# Mutating a minibinder against phosphatidylethanolamine-binding protein 1

The target is an ecdysozoan phosphatidylethanolamine-binding protein 1, identified by orthology to a human protein.

Target sequence: MIEEIFLSNHVSPDICNAPNDIVKVVYEECFVDLGKELTPTQVKNKPNVFFECDDSTYYTLVLTDPDAPSRKEPILGECKHWLVMNIPGNNVEKGETIAEYIGSGPPKGTGLHRYIFLVYKQKQKIDTTNETKASNRSRDDRLKWNVKEFSKKYDLDGPLYGNFYQAQYDDYVPILHAQLGSGPQKTN

Starting binder: QKSPLEQAKEIIALFDEPDANPRRIMYMLAKLLDAVDKNDPGNHEAKNMLRTGIDYAAEKQAEVDAAQ

A model of the two together, with the target as the first chain:
């Protein structure tokens, strides 16, 4: 029961209302399974995402980590790992990417972080001109986010679907941190 | 007055003190990051250093906790 799992893992009600159904998230050699542990190496590349949709409707896909830099002291949480708006039906590749996908980067020794996938239904196509885009080469515009406030801002329905994995440090993490620290610098 | 980048470097240097307290350093870095986000949001170099420092503080605090 996804609702019970979201409640018992303290994802709901704090981060979001509990979804009723699972979003299917498939990585190259694994899949997301309601809080099971995956490694940063396993999730380094963008996954395939599947959910039932109304073909005439737009959806928003979120991947958020509330546990930055640690679940014990999450003073930079939430970290926005992926945000795609204006997805026509379930065709994520045709949506508007606001935050480019980044994999898991939990600091060494900080334990398991929760990485939460959420799918919301939009009431209409959204004007995104005021949303600052986040590059996969920078931590700018990713931290101290709040998906609940974001969903209220755009009057989103849901989340309709959810899933999550947990991950802790592995040898990919320094590679990701270097990628995010060497990102483009904005001068204006 | 010291620039945000100079202030960040001074706080990070506290990790090298014999009685370094990583949790205290973490909150000092977070406070400065909040100020930079509000008053100097285009200062990406300072913000990157502060975020990296907060991650490092979390790692050092985890080492302290494991040794207890």
């Amino acid at each position: 029961m996804i609702e019970e799992i979201f409640l018992s893992n303290h994802v709901s009600p704090d981060i979001c209302n509990a979804p009723n159904d699972i979003v299917k998230v498939v990585y190259e050699e694994c899949f997301v399974d309601l809080g099971k542990e995956l490694t940063p190496t396993q999730v380094k590349n963008k996954p395939n995402v599947f959910f039932e949709c109304d073909d005439s409707t737009y959806y928003t896909l979120v991947l958020t980590d509330p546990d930055a830099p640690s679940r014990k002291e999450p003073i930079l949480g939430e970290c926005k790992h992926w945000l795609v708006m204006n997805i026509p039906g379930n065709n994520v590749e045709k949506g508007e990417t606001i935050a480019e996908y980044i994999g898991s980067g939990p600091p060494k020794g900080t334990g398991l972080h929760r990485y939460i996938f959420l799918v919301y239904k939009q009431k209409q196509k959204i004007d995104t001109t005021n949303e600052t885009k986040a590059s996969n080469r920078s931590r700018d515009d990713r931290l101290k986010w709040n998906v609940k406030e974001f969903s209220k801002k755009y009057d989103l329905d849901g989340p309709l679907y959810g899933n999550f994995y947990q991950a802790q440090y592995d040898d990919y993490v320094p590679i990701l941190h270097a990628q995010l620290g060497s990102g483009p610098q904005k001068t204006n | 007055q010291k620039s945000p980048l100079e202030q960040a470097k001074e706080i990070i240097a506290l990790f090298d003190e014999p009685d370094a307290n990583p949790r205290r350093i973490m909150y000092m870095l977070a406070k400065l990051l909040d100020a930079v986000d509000k008053n100097d949001p285009g200062n990406h170099e300072a913000k990157n250093m502060l975020r990296t420092g907060i991650d490092y503080a979390a790692e050092k605090q985890a080492e302290v906790d494991a040794a207890q």

All structures here are predicted, and every outcome is computed from their interfaces rather than measured.

1. Q: In the binder, Tyr27 on helix 2 hydrogen-bonds to target Glu73 and rests against Ile75, while Ala62 on helix 3 touches target Gly109. What do Tyr27Phe and Ala62Gly do?

A: The variant ranks higher and becomes the running best. Phe27 has no lasting contact, Gly62 only grazes Gly109, and binder Met26 now reaches target Glu73. These mostly reduced contacts do not explain the gain.

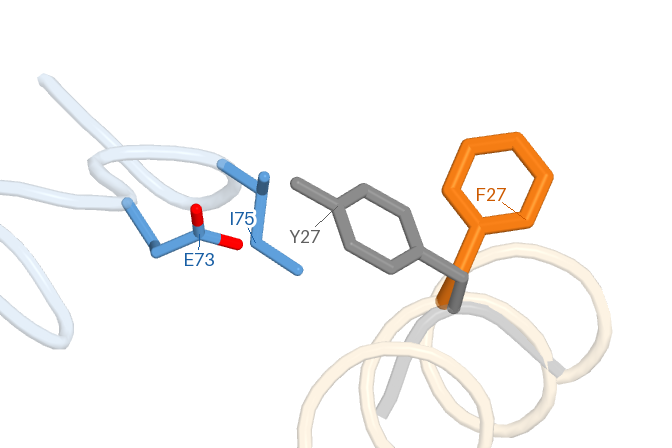
Tyr27Phe near Glu73 and Ile75, with the old side chain gray, the new one orange and target residues blue. The close-ups each come from a single predicted structure, whose polar contacts are dashed; the text follows the consensus of the predictions, so the two can differ.

2. Q: Binder Arg51, on helix 3, lies against target Arg139, Asp140 and Leu143, forming a salt bridge with Asp140. Gly62 grazes the target's Gly109. How do Arg51Lys and Gly62Thr fare?

A: They bring a large predicted loss and are dropped. No reliable binding pose emerges. Lysine may cover this patch less well, or branched threonine may fit poorly, but the effects cannot be separated.

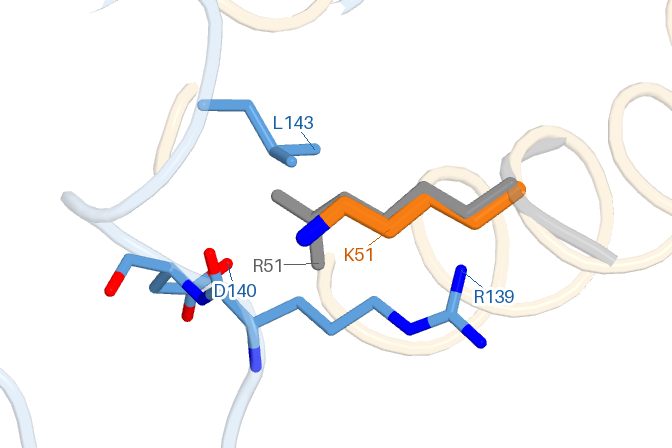
Arg51Lys overlaid on the earlier pose, with target Arg139, Asp140 and Leu143.

3. Q: On binder helix 3, His44 hydrogen-bonds to target Asp140 and touches Pro184, while Glu59 leans on target Lys108. What follows from His44Asn with Glu59Tyr?

A: This variant ranks far lower and is discarded. Tyr59 still meets Lys108, but Asn44 touches target Gln185 in place of its former partners. Losing the Asp140 bond is a plausible cause, though both positions changed.

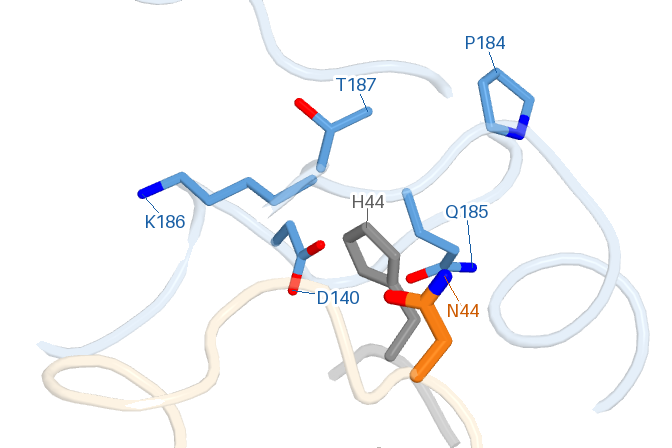
His44Asn with target Asp140, Pro184 and Gln185.

4. Q: Arg23, on binder helix 2, lies against target Glu73 and forms a salt bridge with it. What is the effect of Arg23Tyr?

A: It is computed to be strongly unfavorable, so Arg23 stays. The model finds no dependable pose. A bulky, rigid ring may fit badly where a flexible side chain lay.

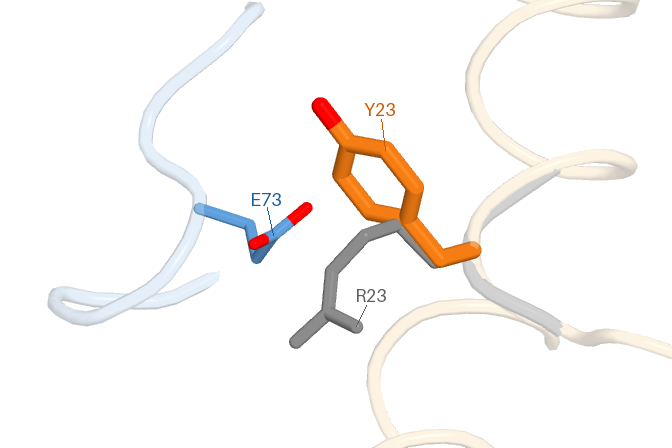
Arg23Tyr superimposed on the earlier pose, beside target Glu73.

5. Q: Binder Arg51 spans target Arg139, Asp140 and Leu143, pairing its charge with Asp140. What happens with Arg51Tyr?

A: The variant is predicted to bind more tightly and is the new running best. Tyr51 hydrogen-bonds to Asp140 and lies against Arg139 and Leu143, although binder Met26 leaves target Glu73. The ring probably suits leucine and arginine's hydrocarbon stem, while removing a positive charge beside Arg139.

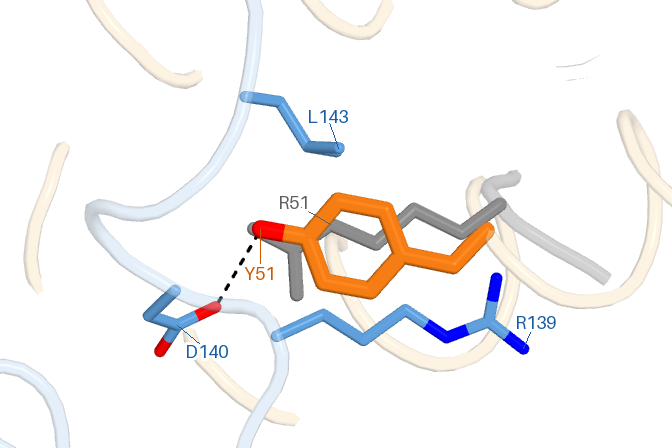
Arg51Tyr among target Arg139, Asp140 and Leu143.

6. Q: Binder Arg23 has its salt bridge to target Glu73, and Gly42, in a binder loop, just brushes target Lys186. How do Arg23Ile and Gly42Tyr compare with the running best?

A: They rank about the same and are not kept. Ile23 still touches Glu73, Tyr42 finds no stable partner, and binder Met26 gains target Pro69 and Glu73. The salt bridge appears dispensable here, suggesting that tyrosine's problem at position 23 is shape.

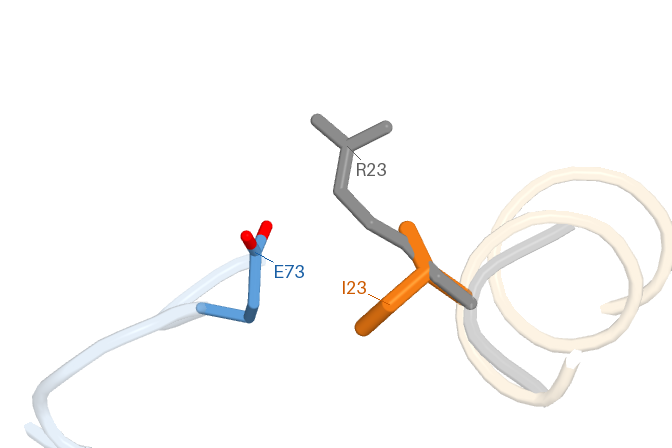
Arg23Ile next to target Glu73.

7. Q: Lys31 on binder helix 2 has no consistent target contact, and Asn48 on helix 3 skims target Leu180, Gly181 and Gln185. What comes of Lys31Asp and Asn48Leu?

A: Predicted binding is essentially unchanged, and the running best stands. Asp31 also lacks a partner, while Leu48 settles against Gly181. Both positions seem peripheral.

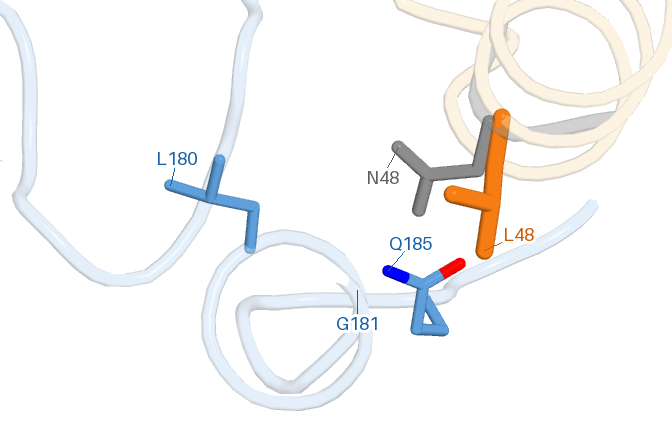
Asn48Leu with target Leu180, Gly181 and Gln185.

8. Q: Ala58, on binder helix 3, sits against target Pro69. What does Ala58Lys do?

A: It ranks much lower and is rejected. No trustworthy pose is found. A space that suits a methyl group probably cannot hold a long, charged side chain.

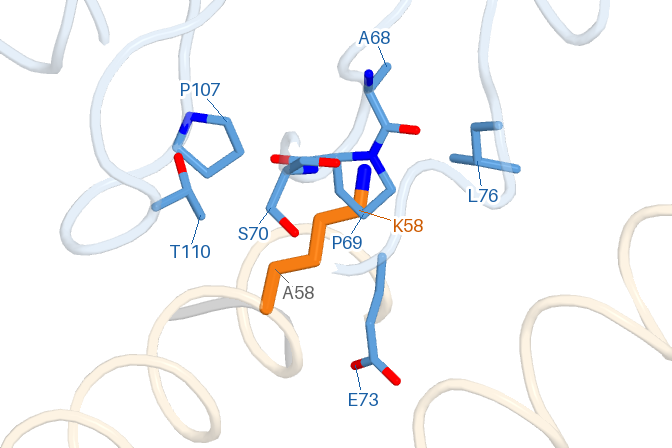
Ala58Lys placed on the earlier pose, with target Pro69, Ser70, Leu76 and Thr110.

9. Q: On binder helix 3, Asp55 touches target Pro107 and forms a salt bridge with Arg139, while Asp65 forms one with target Lys72. What results from Asp55Pro and Asp65Asn?

A: The pair is predicted to bind far worse and is set aside. The complex has no convincing pose. Both charges are gone, and proline, lacking a backbone NH, may also distort the helix.

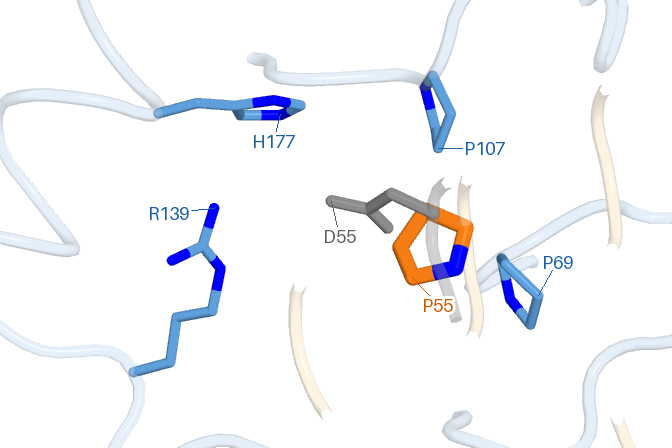
Asp55Pro with target Pro69, Pro107, Arg139 and His177.

10. Q: Binder Glu59 rests against target Lys108. How does Glu59Gln fare?

A: The ranking hardly moves, and Glu59 is retained. Gln59 makes the same contact, so a negative charge seems unnecessary here.

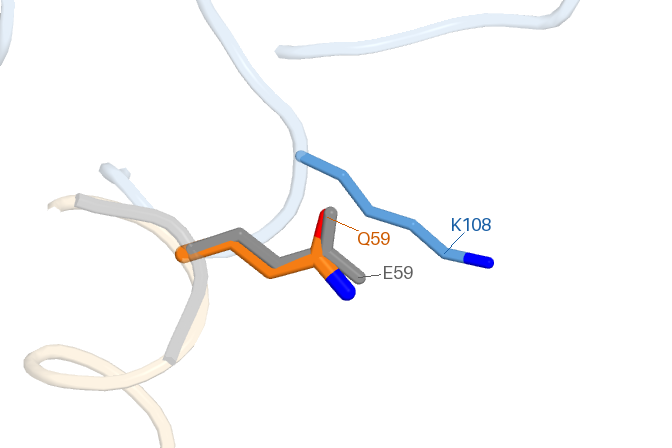
Glu59Gln beside target Lys108.

11. Q: Binder Asp65 pairs with target Lys72 in a salt bridge. What does Asp65Asn do alone?

A: It is computed to be about neutral and is not adopted. Asn65 still touches Lys72 without the charge pairing. This points to Asp55Pro as the main cause of the loss in variant 9.

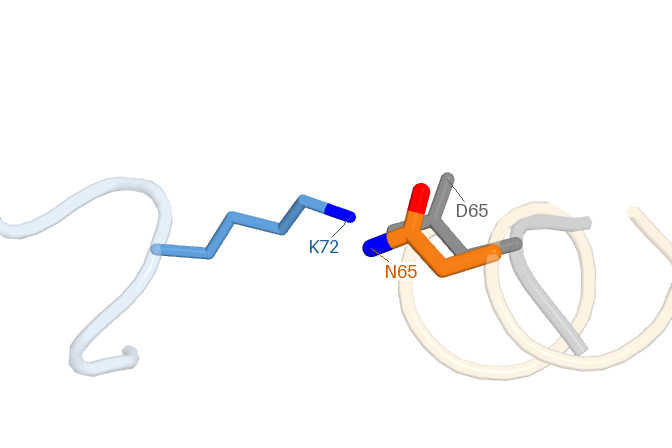
Asp65Asn beside target Lys72.

12. Q: In the running best, binder Phe27 now lies against target Ile75. What is the effect of Phe27Ala?

A: The two designs rank about level, and Phe27 remains. Ala27 has no persistent target contact, so the ring apparently contributes little.

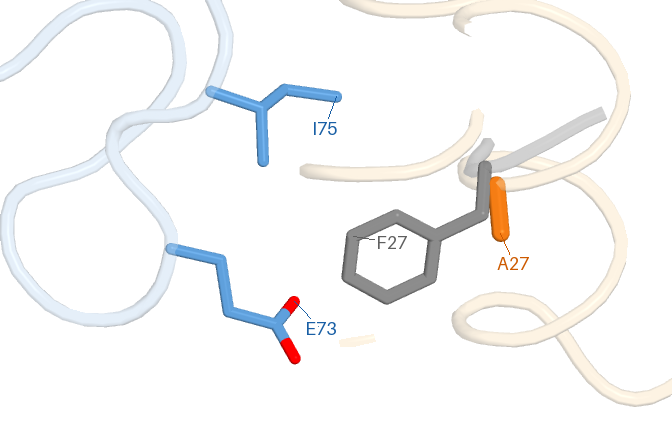
Phe27Ala near target Glu73 and Ile75.

13. Q: Ala30, on binder helix 2, lightly touches target Ile75. Asp55 contacts the target's Pro107 and pairs with Arg139. How do Ala30Ser and Asp55Asn perform?

A: The predicted loss is large, and neither is carried forward. Ser30 still grazes Ile75 and Asn55 keeps Pro107, but the salt bridge disappears. Binder Tyr51 also loses its hydrogen bond to target Asp140, and Phe27 leaves Ile75. Since asparagine is close to aspartate in shape, the missing charge is the likeliest cause, though Ser30 may contribute.

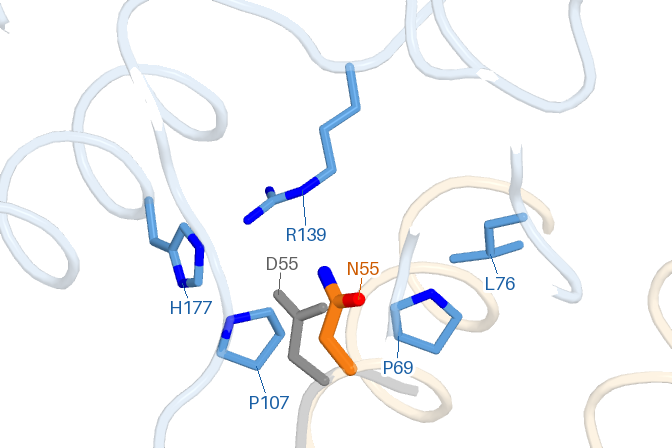
Asp55Asn with target Pro107, Arg139 and neighboring residues.

14. Q: Binder His44 touches and hydrogen-bonds to target Asp140, and Glu59 meets target Lys108. What happens with His44Arg and Glu59Tyr?

A: There is no clear predicted change, so the running best holds. Arg44 forms a salt bridge with Asp140, hydrogen-bonds to target Ser138 and touches Gly183, while Tyr59 stays on Lys108. Tyr59 being tolerated here suggests that Asn44 caused the loss in variant 3, although position 51 has changed since.

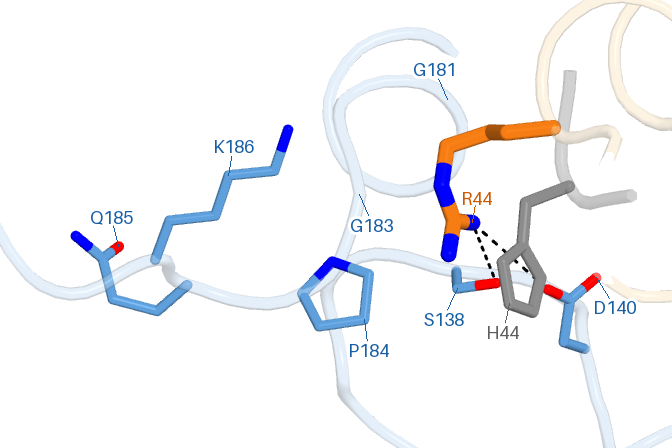
His44Arg with target Ser138, Asp140 and Gly183.

15. Q: On binder helix 3, Lys47 makes only slight contact with target Asp140, as does Gly62 with target Gly109. What do Lys47Arg and Gly62Met bring?

A: The variant is predicted to bind better and takes over as the running best. Arg47 lies against Asp140 and forms a salt bridge with target Asp141, while Met62 reaches target Thr110. Binder Asp37 also pairs with target Lys144, and His44 gains the target's Ser138 and a hydrogen bond to the Gly181 backbone. Arginine's broad charged tip and methionine's reach could both help, but neither is tested alone.

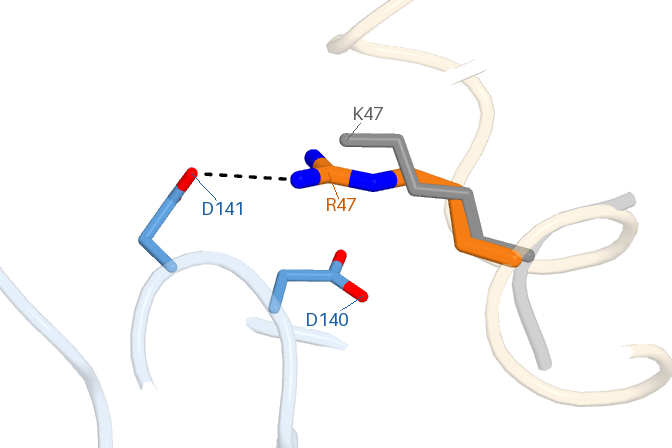
Lys47Arg with target Asp140 and Asp141.

16. Q: Leu33, on binder helix 2, brushes target Leu76 and Lys144. Asp55 touches the target's Pro107 and bridges to Arg139. What follows from Leu33Met and Asp55Val?

A: This pair is predicted to bind much more weakly and is dropped. Met33 makes the same faint contacts, and Val55 keeps Pro107 without the salt bridge. Binder His44 also loses several contacts. Met33 is not ruled out, but the uncharged residue facing Arg139 is again the probable cause.

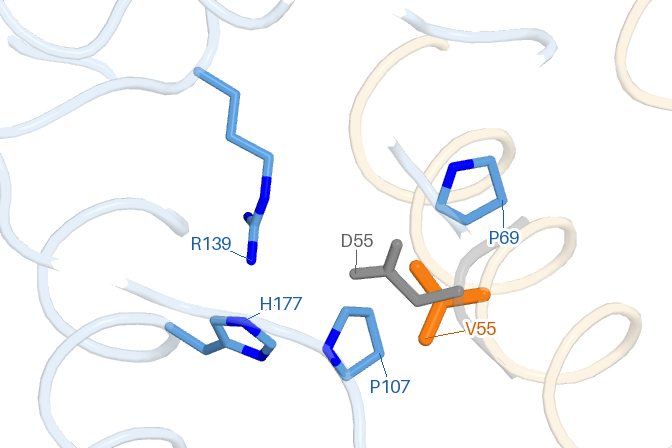
Asp55Val with target Pro69, Pro107, Arg139 and His177.

17. Q: Binder Ala58 rests its methyl group on target Pro69. How does Ala58Leu fare?

A: It is computed to be highly unfavorable, and Ala58 stays. Leu58 touches the target's Pro69, Ser70 and Thr110, but binder Met62 loses Thr110 and Ile54 loses target Ile75. As with lysine, the extra bulk probably keeps the helix from seating closely.

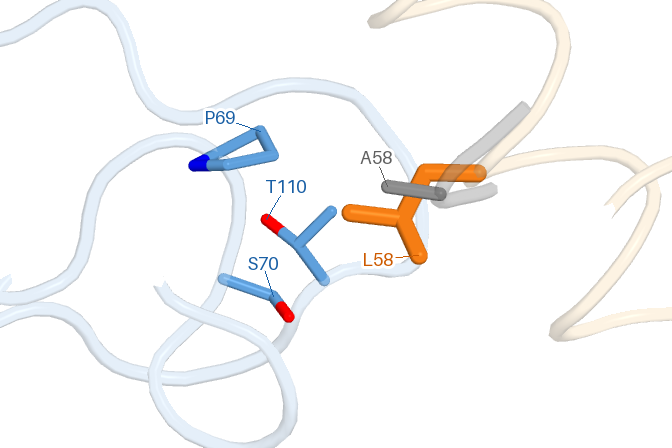
Ala58Leu with target Pro69, Ser70 and Thr110.

The overall best is variant 15, carrying Tyr27Phe, Lys47Arg, Arg51Tyr and Ala62Met relative to the start. It ranks far higher than the starting binder, and its interface is predicted with confidence.

Final binder: QKSPLEQAKEIIALFDEPDANPRRIMFMLAKLLDAVDKNDPGNHEARNMLYTGIDYAAEKQMEVDAAQ

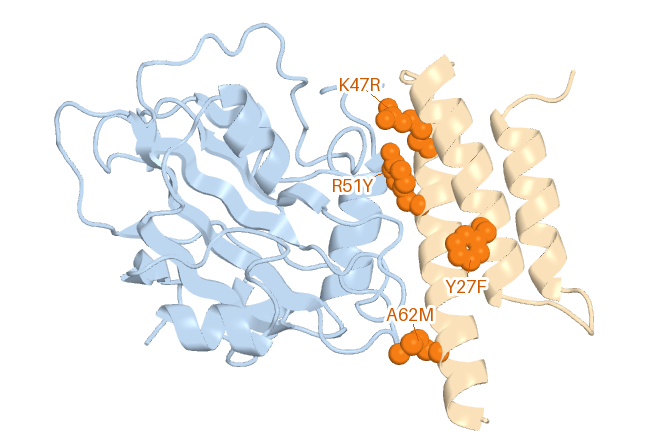
The final complex, with the target pale blue, the binder pale orange and side chains that differ from the start as orange spheres.

The predictions favor a binder whose helix 3 carries the interface, largely against the target loop from Ser138 to Lys144. They favor tyrosine at binder position 51 for target Arg139, Asp140 and Leu143, aspartate at 55 opposite Arg139, and histidine or arginine at 44 to reach Asp140. Position 58 is best kept as small as alanine against target Pro69, beside the unvaried hydrophobic Ile54. Arginine at 47, facing target Asp141, and methionine at 62, facing Thr110, are favored as a pair.

Binder positions 27, 31, 48, 59 and 65 appear tolerant of the changes tried. The predictions argue against bulk at 58, tyrosine at 23 and the combination of Lys51 with Thr62. Proline or other uncharged residues at 55, and probably asparagine at 44, are also best avoided, though these were tested only alongside other mutations.